# Nanobody design against a 2'-5' RNA ligase

The target is the 2'-5' RNA ligase of Brachybacterium sp. UMB0905.

Target sequence: MMESGDQLTETVLLLAVPAAEPVVRQHRRELDRSAADGIPAHLTVVYPFKPLEEISEADHERLARIGREHVCLHVEGIRTAWFGDQVLFVEVKAPEEVHALTLDVASAFPEHPPYSGDVPLAQIVPHLTVGAGAPVAALRTAARAVDGALPFSQEVRAMELWAGPPVEGRAQPARWSRVRSYALGS

Starting nanobody, numbered sequentially rather than by an antibody scheme: QVQLQESGGGTVQPGGSLKLSCSAAPESISRFFSIGWFRQAPGQEREFVAGILRVIGYTYYADSVKGRFTISRDNAMNAVYLQMNSVKAEDTAVYYCAASDENRSLTEPEGYDYWGQGTQVTVSS

Computed backbone of the complex, before any changes:
């Protein structure tokens, strides 16, 4: 029997990348579960983050302060790449700035490490997912199309908190939505 | 020298459950880019069962086991597990744990640098 905690609203901290949408949107719609859930093209800062019901106003202010301590990020998508043969993503230039944001959030919220702590912080790789777990032939076709449309560039001015029903164990897409935006510094 | 060790094999009835374990010594399991479970029945080629791309926490399953088997890890115990539920006669095989230092295919044996000795799972009716 499931505990009531299993029904909490999941969250993600992400950087939306609108400039990627013309390049990846049609592929993500077919190949990436997060697009089916309504999440735009993005770089993940921390997932899973704190359950929505447990995020206090002090937590929001802490996230806002972290955002102001980072300059706006210049993100360039440069080529497709793969984790194994199962996850297709767009590799970004100079990922250190995104990684630094992840490190600061993780330090401030140590009970909610990225990937539930399964990945050492130093080994986290910023990436923009195009597809995961789809047939390899479909992913390879998407990779060629995306490579032909790269590069894209985006100035990212905010970190966003998105929330929705838990992904694990769910067969059908369910809508995620943006809850809060935290401006990055100028 | 990396040594992978499987344990937990044995005999189980159809519909039953069994939990396999894979540990590395002297190394931490957390150093590897990927960890996979493969199996081999007599006269068959080694086939992919389940794997994890540790760097992004991504798990993947062969169609034949999806929904029945779960791969997981426990950093405190320095182990990766394969929980086998609703087992079938077709699941009878020697199960191997494999690990890779690098970003290569999750599903092909050639993508893995290190292999355990194997543990027998027998599903008897």
């Amino acid at each position: 029997m499931m505990e009531s905690g299993d029904q909490l609203t999941e969250t993600v901290l992400l950087l939306a990348v609108p400039a990627a949408e013309p390049v990846v949107r049609q592929h993500r719609r077919e190949l990436d579960r997060s697009a089916a859930d309504g999440i735009p093209a993005h770089l993940t800062v921390v997932y899973p983050f704190k359950p929505l019901e447990e995020i206090s106003e002090a937590d929001h202010e802490r996230l806002a302060r972290i955002g102001r301590e980072h300059v706006c990020l210049h993100v360039e998508g440069i080529r497709t790449a793969w984790f194994g043969d199962q996850v297709l993503f767009v590799e970004v230039k100079a990922p250190e700035e995104v990684h630094a944001l992840t490190l600061d959030v993780a330090s401030a919220f140590p009970e909610h490490p990225p990937y539930s702590g399964d990945v050492p912080l130093a080994q986290i790789v910023p990436h923009l997912t195009v597809g995961a777990g789809a047939p390899v032939a479909a992913l390879r076709t998407a990779a060629r199309a995306v490579d032909g449309a790269l590069p894209f560039s985006q100035e990212v001015r905010a970190m966003e908190l998105w929330a929705g029903p838990p992904v694990e164990g769910r067969a059908q897409p369910a809508r995620w939505s943006r809850v809060r935006s935290y401006a990055l510094g100028s | 020298q990396v040594q992978l060790q499987e344990s937990g094999g044995g005999t189980v009835q159809p519909g039953g459950s069994l939990k396999l374990s894979c540990s590395a010594a002297p190394e931490s399991i957390s150093r590897f880019f990927s960890i996979g479970w493969f199996r081999q029945a007599p006269g068959q080629e080694r086939e992919f069962v389940a794997g994890i791309l540790r760097v992004i926490g991504y798990t993947y399953y062969a169609d034949s086991v999806k929904g029945r088997f779960t791969i997981s890890r426990d950093n405190a115990m320095n182990a990766v597990y394969l929980q086998m539920n609703s087992v079938k006669a077709e699941d009878t095989a020697v199960y191997y744990c494999a690990a890779s230092d690098e970003n290569r295919s999750l599903t092909e044996p050639e993508g893995y640098d290190y292999w355990g000795q194997g543990t027998q799972v027998t599903v008897s009716s």

All structures and binding outcomes here are predictions from modeled complexes, not measurements.

## Trial 1: V55S

Binder V55, in CDR2, packs against target F83. In this binder, V55S is predicted to reduce binding. Serine only grazes F83 and nearby target residues, probably because it is too small and polar to cover the aromatic ring. V55 stays.

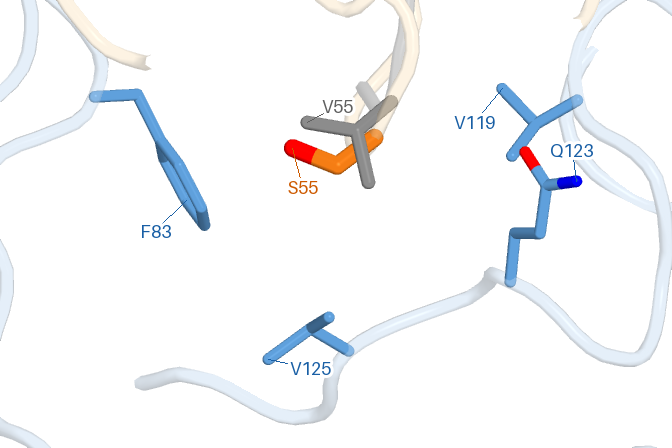
Binder mutation V55S with target F83, V119, Q123 and V125, showing the old side chain in gray, the new in orange and target residues in blue. Each close-up shows one of several predicted models, with close polar atoms joined by dashes; the text goes by what most predictions agree on, which may be fewer bonds.

## Trial 2: V55I and Y58F

Both positions are in CDR2. V55 touches target F83, while Y58 lies against target Q86 and V87 and hydrogen-bonds to the G133 backbone. Together, V55I and Y58F improve predicted binding.

I55 extends its reach to target Q123 and V125. F58 gives up the hydrogen bond but packs against target Q86, V87, A132 and G133. Broader nonpolar contact may explain the gain, though this trial cannot divide the credit. Both mutations are carried forward.

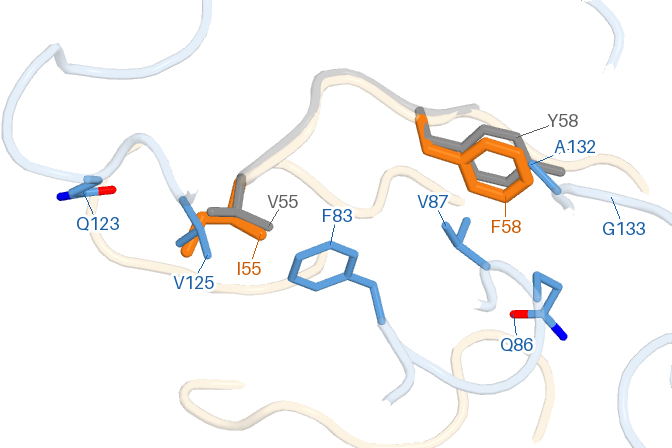
Binder mutations Y58F and V55I with target F83, Q86, V87, Q123, V125, A132 and G133.

## Trial 3: F33V and L106G

Binder F33, in CDR1, only brushes target F83. L106, in CDR3, hydrogen-bonds through its backbone to target D85. With F33V and L106G, binding is expected to fall far below that of the best design so far.

V33 has no stable target contact, and G106 loses the hydrogen bond. Glycine may loosen CDR3, and valine may give the neighboring loops less support, but the effects are not separated. Neither is kept.

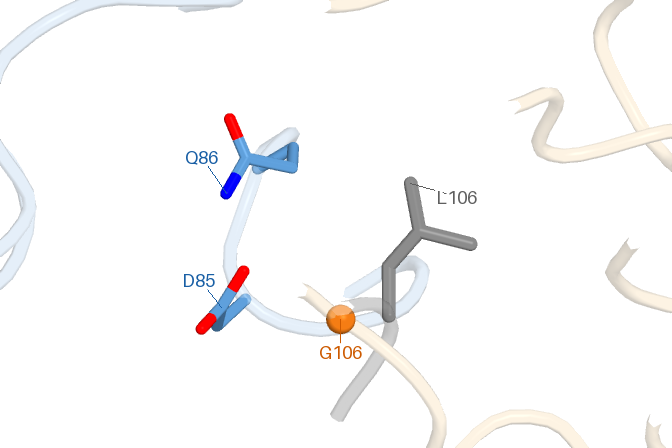
Binder mutation L106G with target D85 and Q86.

## Trial 4: N103P

Binder N103, in CDR3, hydrogen-bonds to the backbone of target W82 and G84. With N103P, the design is predicted to rank far below the best so far as a binder.

Proline barely reaches G84, and binder L106 also loses its bond to target D85. Proline cannot donate hydrogen bonds and restricts the backbone, so it probably removes an anchor and distorts the loop. N103 stays.

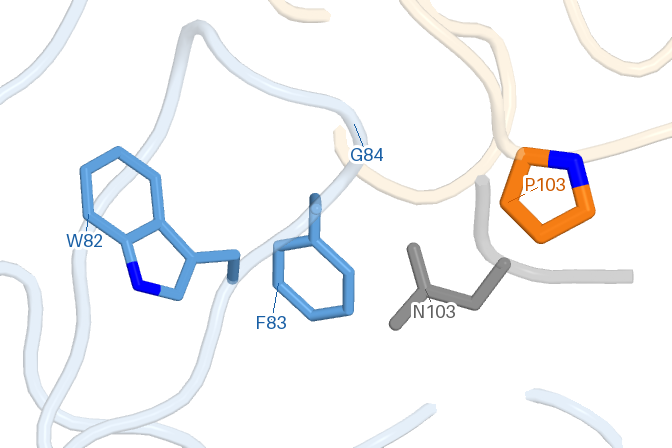
Binder mutation N103P with target W82, F83 and G84.

## Trial 5: F33I

This mutation changes only binder F33, at the edge of target F83. In terms of predicted binding, F33I makes the binder inferior to the best design so far.

Isoleucine makes no lasting target contact. So little direct contact is lost that the ring may matter more for supporting the binding loops, a role that smaller branched side chains would fill poorly. F33 stays.

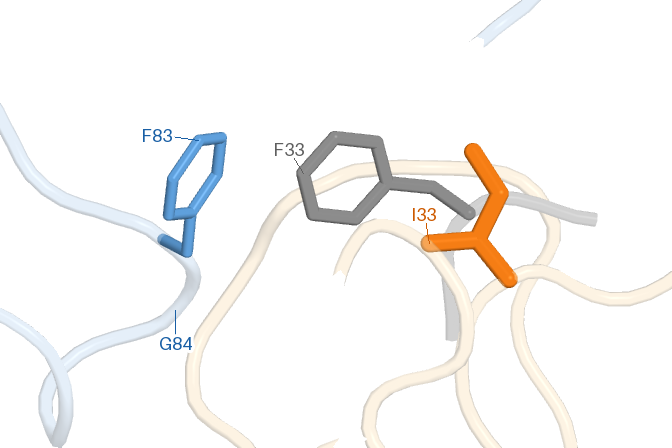
Binder mutation F33I with target F83 and G84.

## Trial 6: I29F

Binder I29, in CDR1, has no stable contact with the target. In this binder, I29F boosts predicted binding.

F29 has none either, and binder I56 and R73 lose their packing against target H127 and D118, respectively. The contacts do not explain the gain, though altered packing within the nanobody is a possibility. I29F is carried forward.

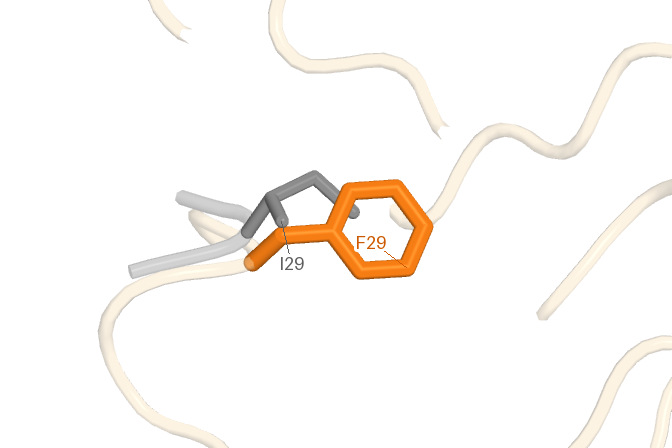
Binder mutation I29F, with no target residue close enough to draw.

## Trial 7: I55V

Binder I55 now packs against target F83 and Q123. Reverting it with I55V has essentially no effect on predicted binding.

Valine keeps only the F83 contact, while binder I56 regains target H127. Either branched hydrophobic residue seems adequate. This hints that Y58F mattered more in trial 2, although the background now includes F29. I55 stays.

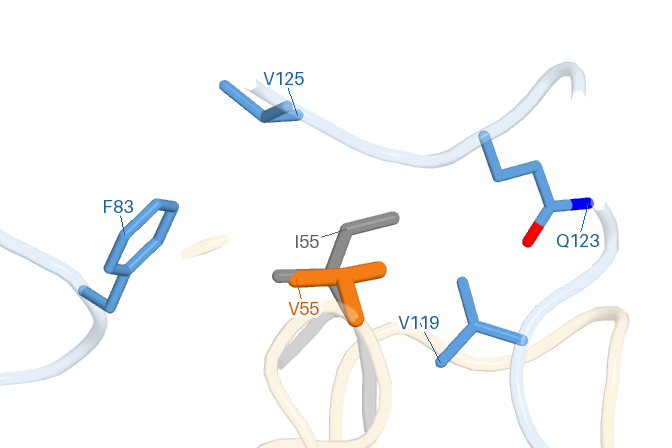
Binder mutation I55V with target F83, V119, Q123 and V125.

## Trial 8: R54L

Binder R54, in CDR2, hydrogen-bonds to target Q123. With R54L, binding is expected to stay level with the best design so far.

Leucine loses that bond and just grazes target V119, while binder R73 regains contact with target D118. The bond may be worth little because water can satisfy the same groups, or the regained contact may compensate. R54 stays.

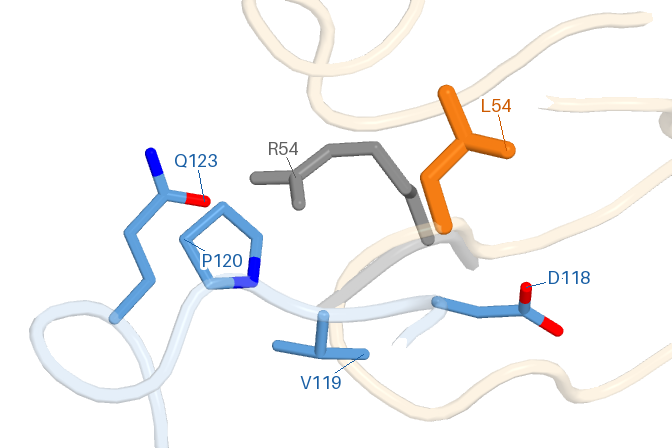
Binder mutation R54L with target D118, V119, P120 and Q123.

## Trial 9: I55A and F58W

Binder I55 rests against target F83 and Q123, and F58 against target Q86, V87, A132 and G133. With I55A and F58W, the design ranks below the best so far in predicted binding.

W58 touches the same residues as phenylalanine, whereas A55 loses F83 and scarcely reaches target V119 and Q123. Lost packing at 55 would fit trial 1, but a cost from the bulkier tryptophan cannot be excluded. Neither is kept.

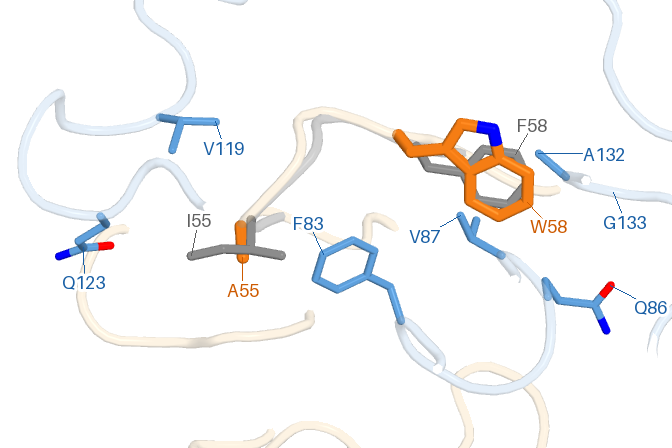
Binder mutations F58W and I55A with target F83, Q86, V87, V119, Q123, A132 and G133.

## Trial 10: I56N and L106G

Binder I56, in CDR2, packs against target F83 and V87, and the L106 backbone bonds to target D85. Together, I56N and L106G are predicted to make the binder far inferior to the best design so far.

N56 trades its hydrophobic partners for target Y115, G106 loses the D85 bond, and binder I55 loses target Q123. A polar amide probably suits F83 and V87 poorly. However, L106G also appears in the large drop of trial 3, so the cost of I56N alone is unknown. Neither is kept.

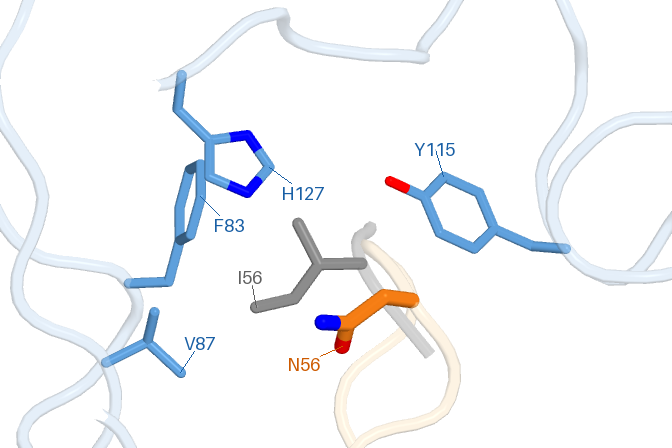
Binder mutation I56N with target F83, V87, Y115 and H127.

## Trial 11: I55D

This mutation puts a negative charge where binder I55 meets target F83 and Q123. In this binder, I55D is predicted to reduce binding sharply.

Aspartate still touches F83 but loses Q123. Valine does the same without penalty, so the likely cost is stripping water from a carboxylate beside a nonpolar ring. I55 stays.

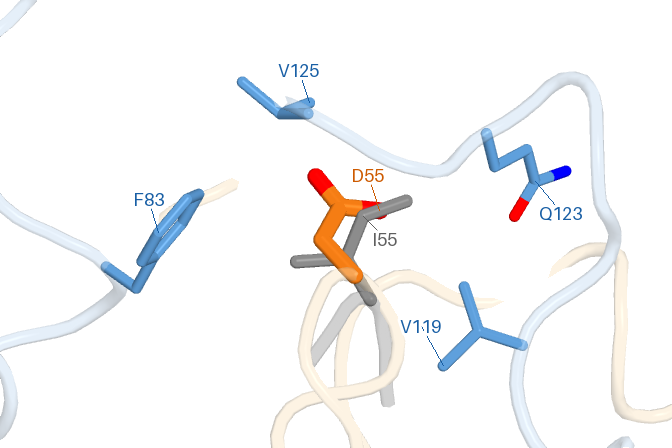
Binder mutation I55D with target F83, V119, Q123 and V125.

## Trial 12: I55Y

Here a large aromatic residue replaces binder I55 against target F83 and Q123. I55Y weakens predicted binding.

Tyrosine keeps Q123 but loses F83, perhaps because it is too long to sit where valine and isoleucine do. I55 stays.

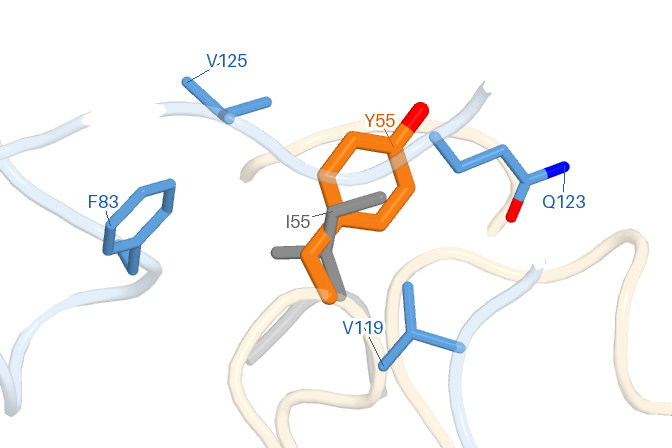
Binder mutation I55Y with target F83, V119, Q123 and V125.

## Trial 13: L106Q

Binder L106 contacts target D85 through a backbone hydrogen bond. With L106Q, binding is expected to decrease relative to the best design so far.

Glutamine has the same backbone groups, yet the bond disappears and D85 is only grazed, as with glycine. The leucine side chain probably helps position this stretch of CDR3. L106 stays.

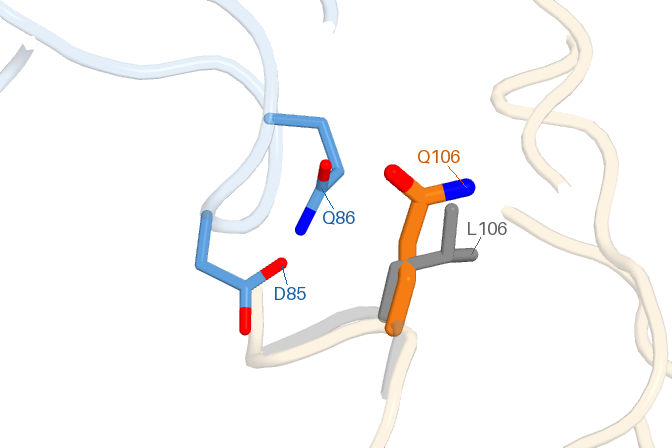
Binder mutation L106Q with target D85 and Q86.

## Trial 14: F58M

Binder F58 covers target Q86, V87, A132 and G133. With F58M, the design is predicted to rank below the best so far as a binder.

Methionine holds no stable target contact, and binder framework residue N75 loses a hydrogen bond to the target G117 backbone. Hydrophobicity alone seems insufficient, and a flat, rigid ring probably fits this surface better than a flexible chain. F58 stays.

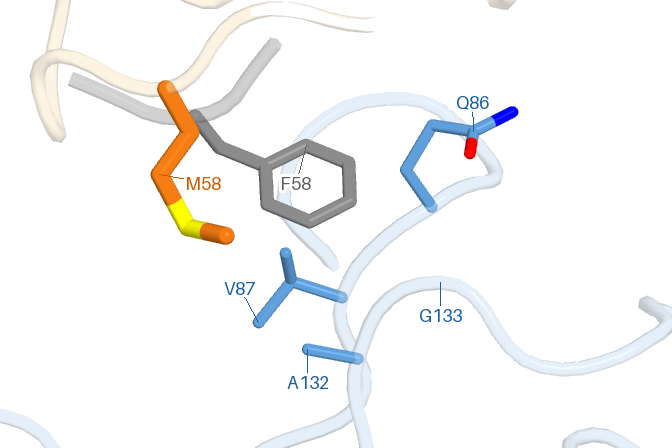
Binder mutation F58M with target Q86, V87, A132 and G133.

## Trial 15: L53F

Binder L53, in CDR2, packs against target F83. In terms of predicted binding, L53F leaves the binder on par with the best design so far.

The ring adds target G84, Q86 and V87, and binder S105 gains a hydrogen bond to Q86. Meanwhile, binder I55 loses target Q123 and L106 loses its bond to target D85. The gains and losses may cancel. L53 stays.

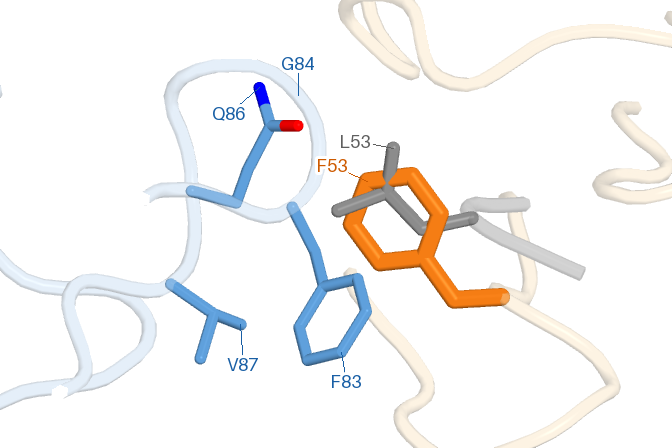
Binder mutation L53F with target F83, G84, Q86 and V87.

## Trial 16: G57S

Binder G57, in CDR2, makes only glancing contact with target Y115. In this binder, G57S boosts predicted binding.

Serine packs against Y115 and hydrogen-bonds to target D118, and binder I56 also gains contact with Y115. A small hydroxyl side chain seems well suited to reaching the carboxylate without crowding the loop. G57S is carried forward.

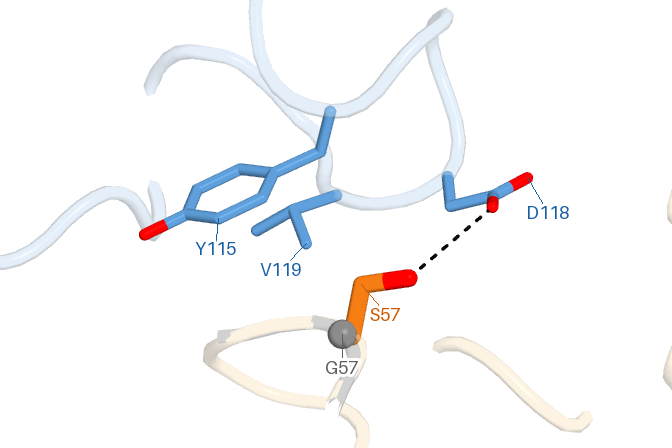
Binder mutation G57S with target Y115, D118 and V119.

## The resulting design

The best design overall carries I29F, V55I, G57S and Y58F. It is predicted to bind far better than the starting nanobody, with a confidently modeled interface.

Final sequence: QVQLQESGGGTVQPGGSLKLSCSAAPESFSRFFSIGWFRQAPGQEREFVAGILRIISFTYYADSVKGRFTISRDNAMNAVYLQMNSVKAEDTAVYYCAASDENRSLTEPEGYDYWGQGTQVTVSS

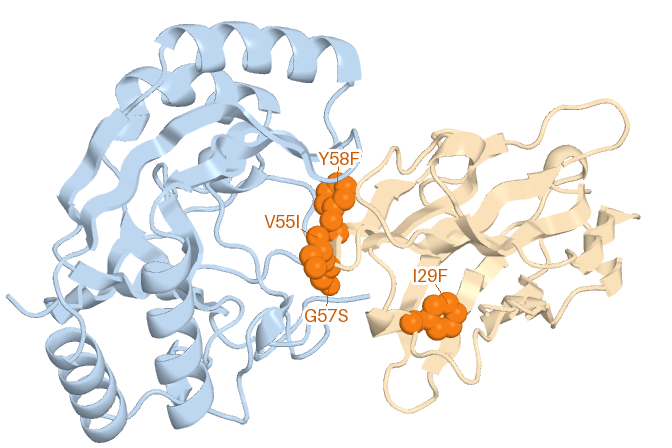
The final complex, with the target in pale blue, the binder in pale orange and side chains that differ from the start as orange spheres.

## What this target wants from a binder

The predictions favor a hydrophobic CDR2 over target F83 and V87. Binder position 55 does best with valine or isoleucine, and 53 accepts leucine or phenylalanine. I56 shares this patch, though it is never mutated alone. Position 58 favors an aromatic ring against target Q86, V87 and A132, with phenylalanine the best supported.

Hydrogen bonds surround this patch. Binder N103 engages the backbone of target W82 and G84, S105 and the L106 backbone engage target D85, and S57 reaches target D118. The bond from binder R54 to target Q123 appears dispensable. In CDR1, phenylalanine is favored at 29 and 33 despite little or no target contact.

The predictions argue against serine, tyrosine and especially aspartate at binder position 55, methionine at 58, proline at 103, and smaller branched residues at 33. They also disfavor glutamine at 106 and, with less certainty, glycine, which is only tested alongside other mutations.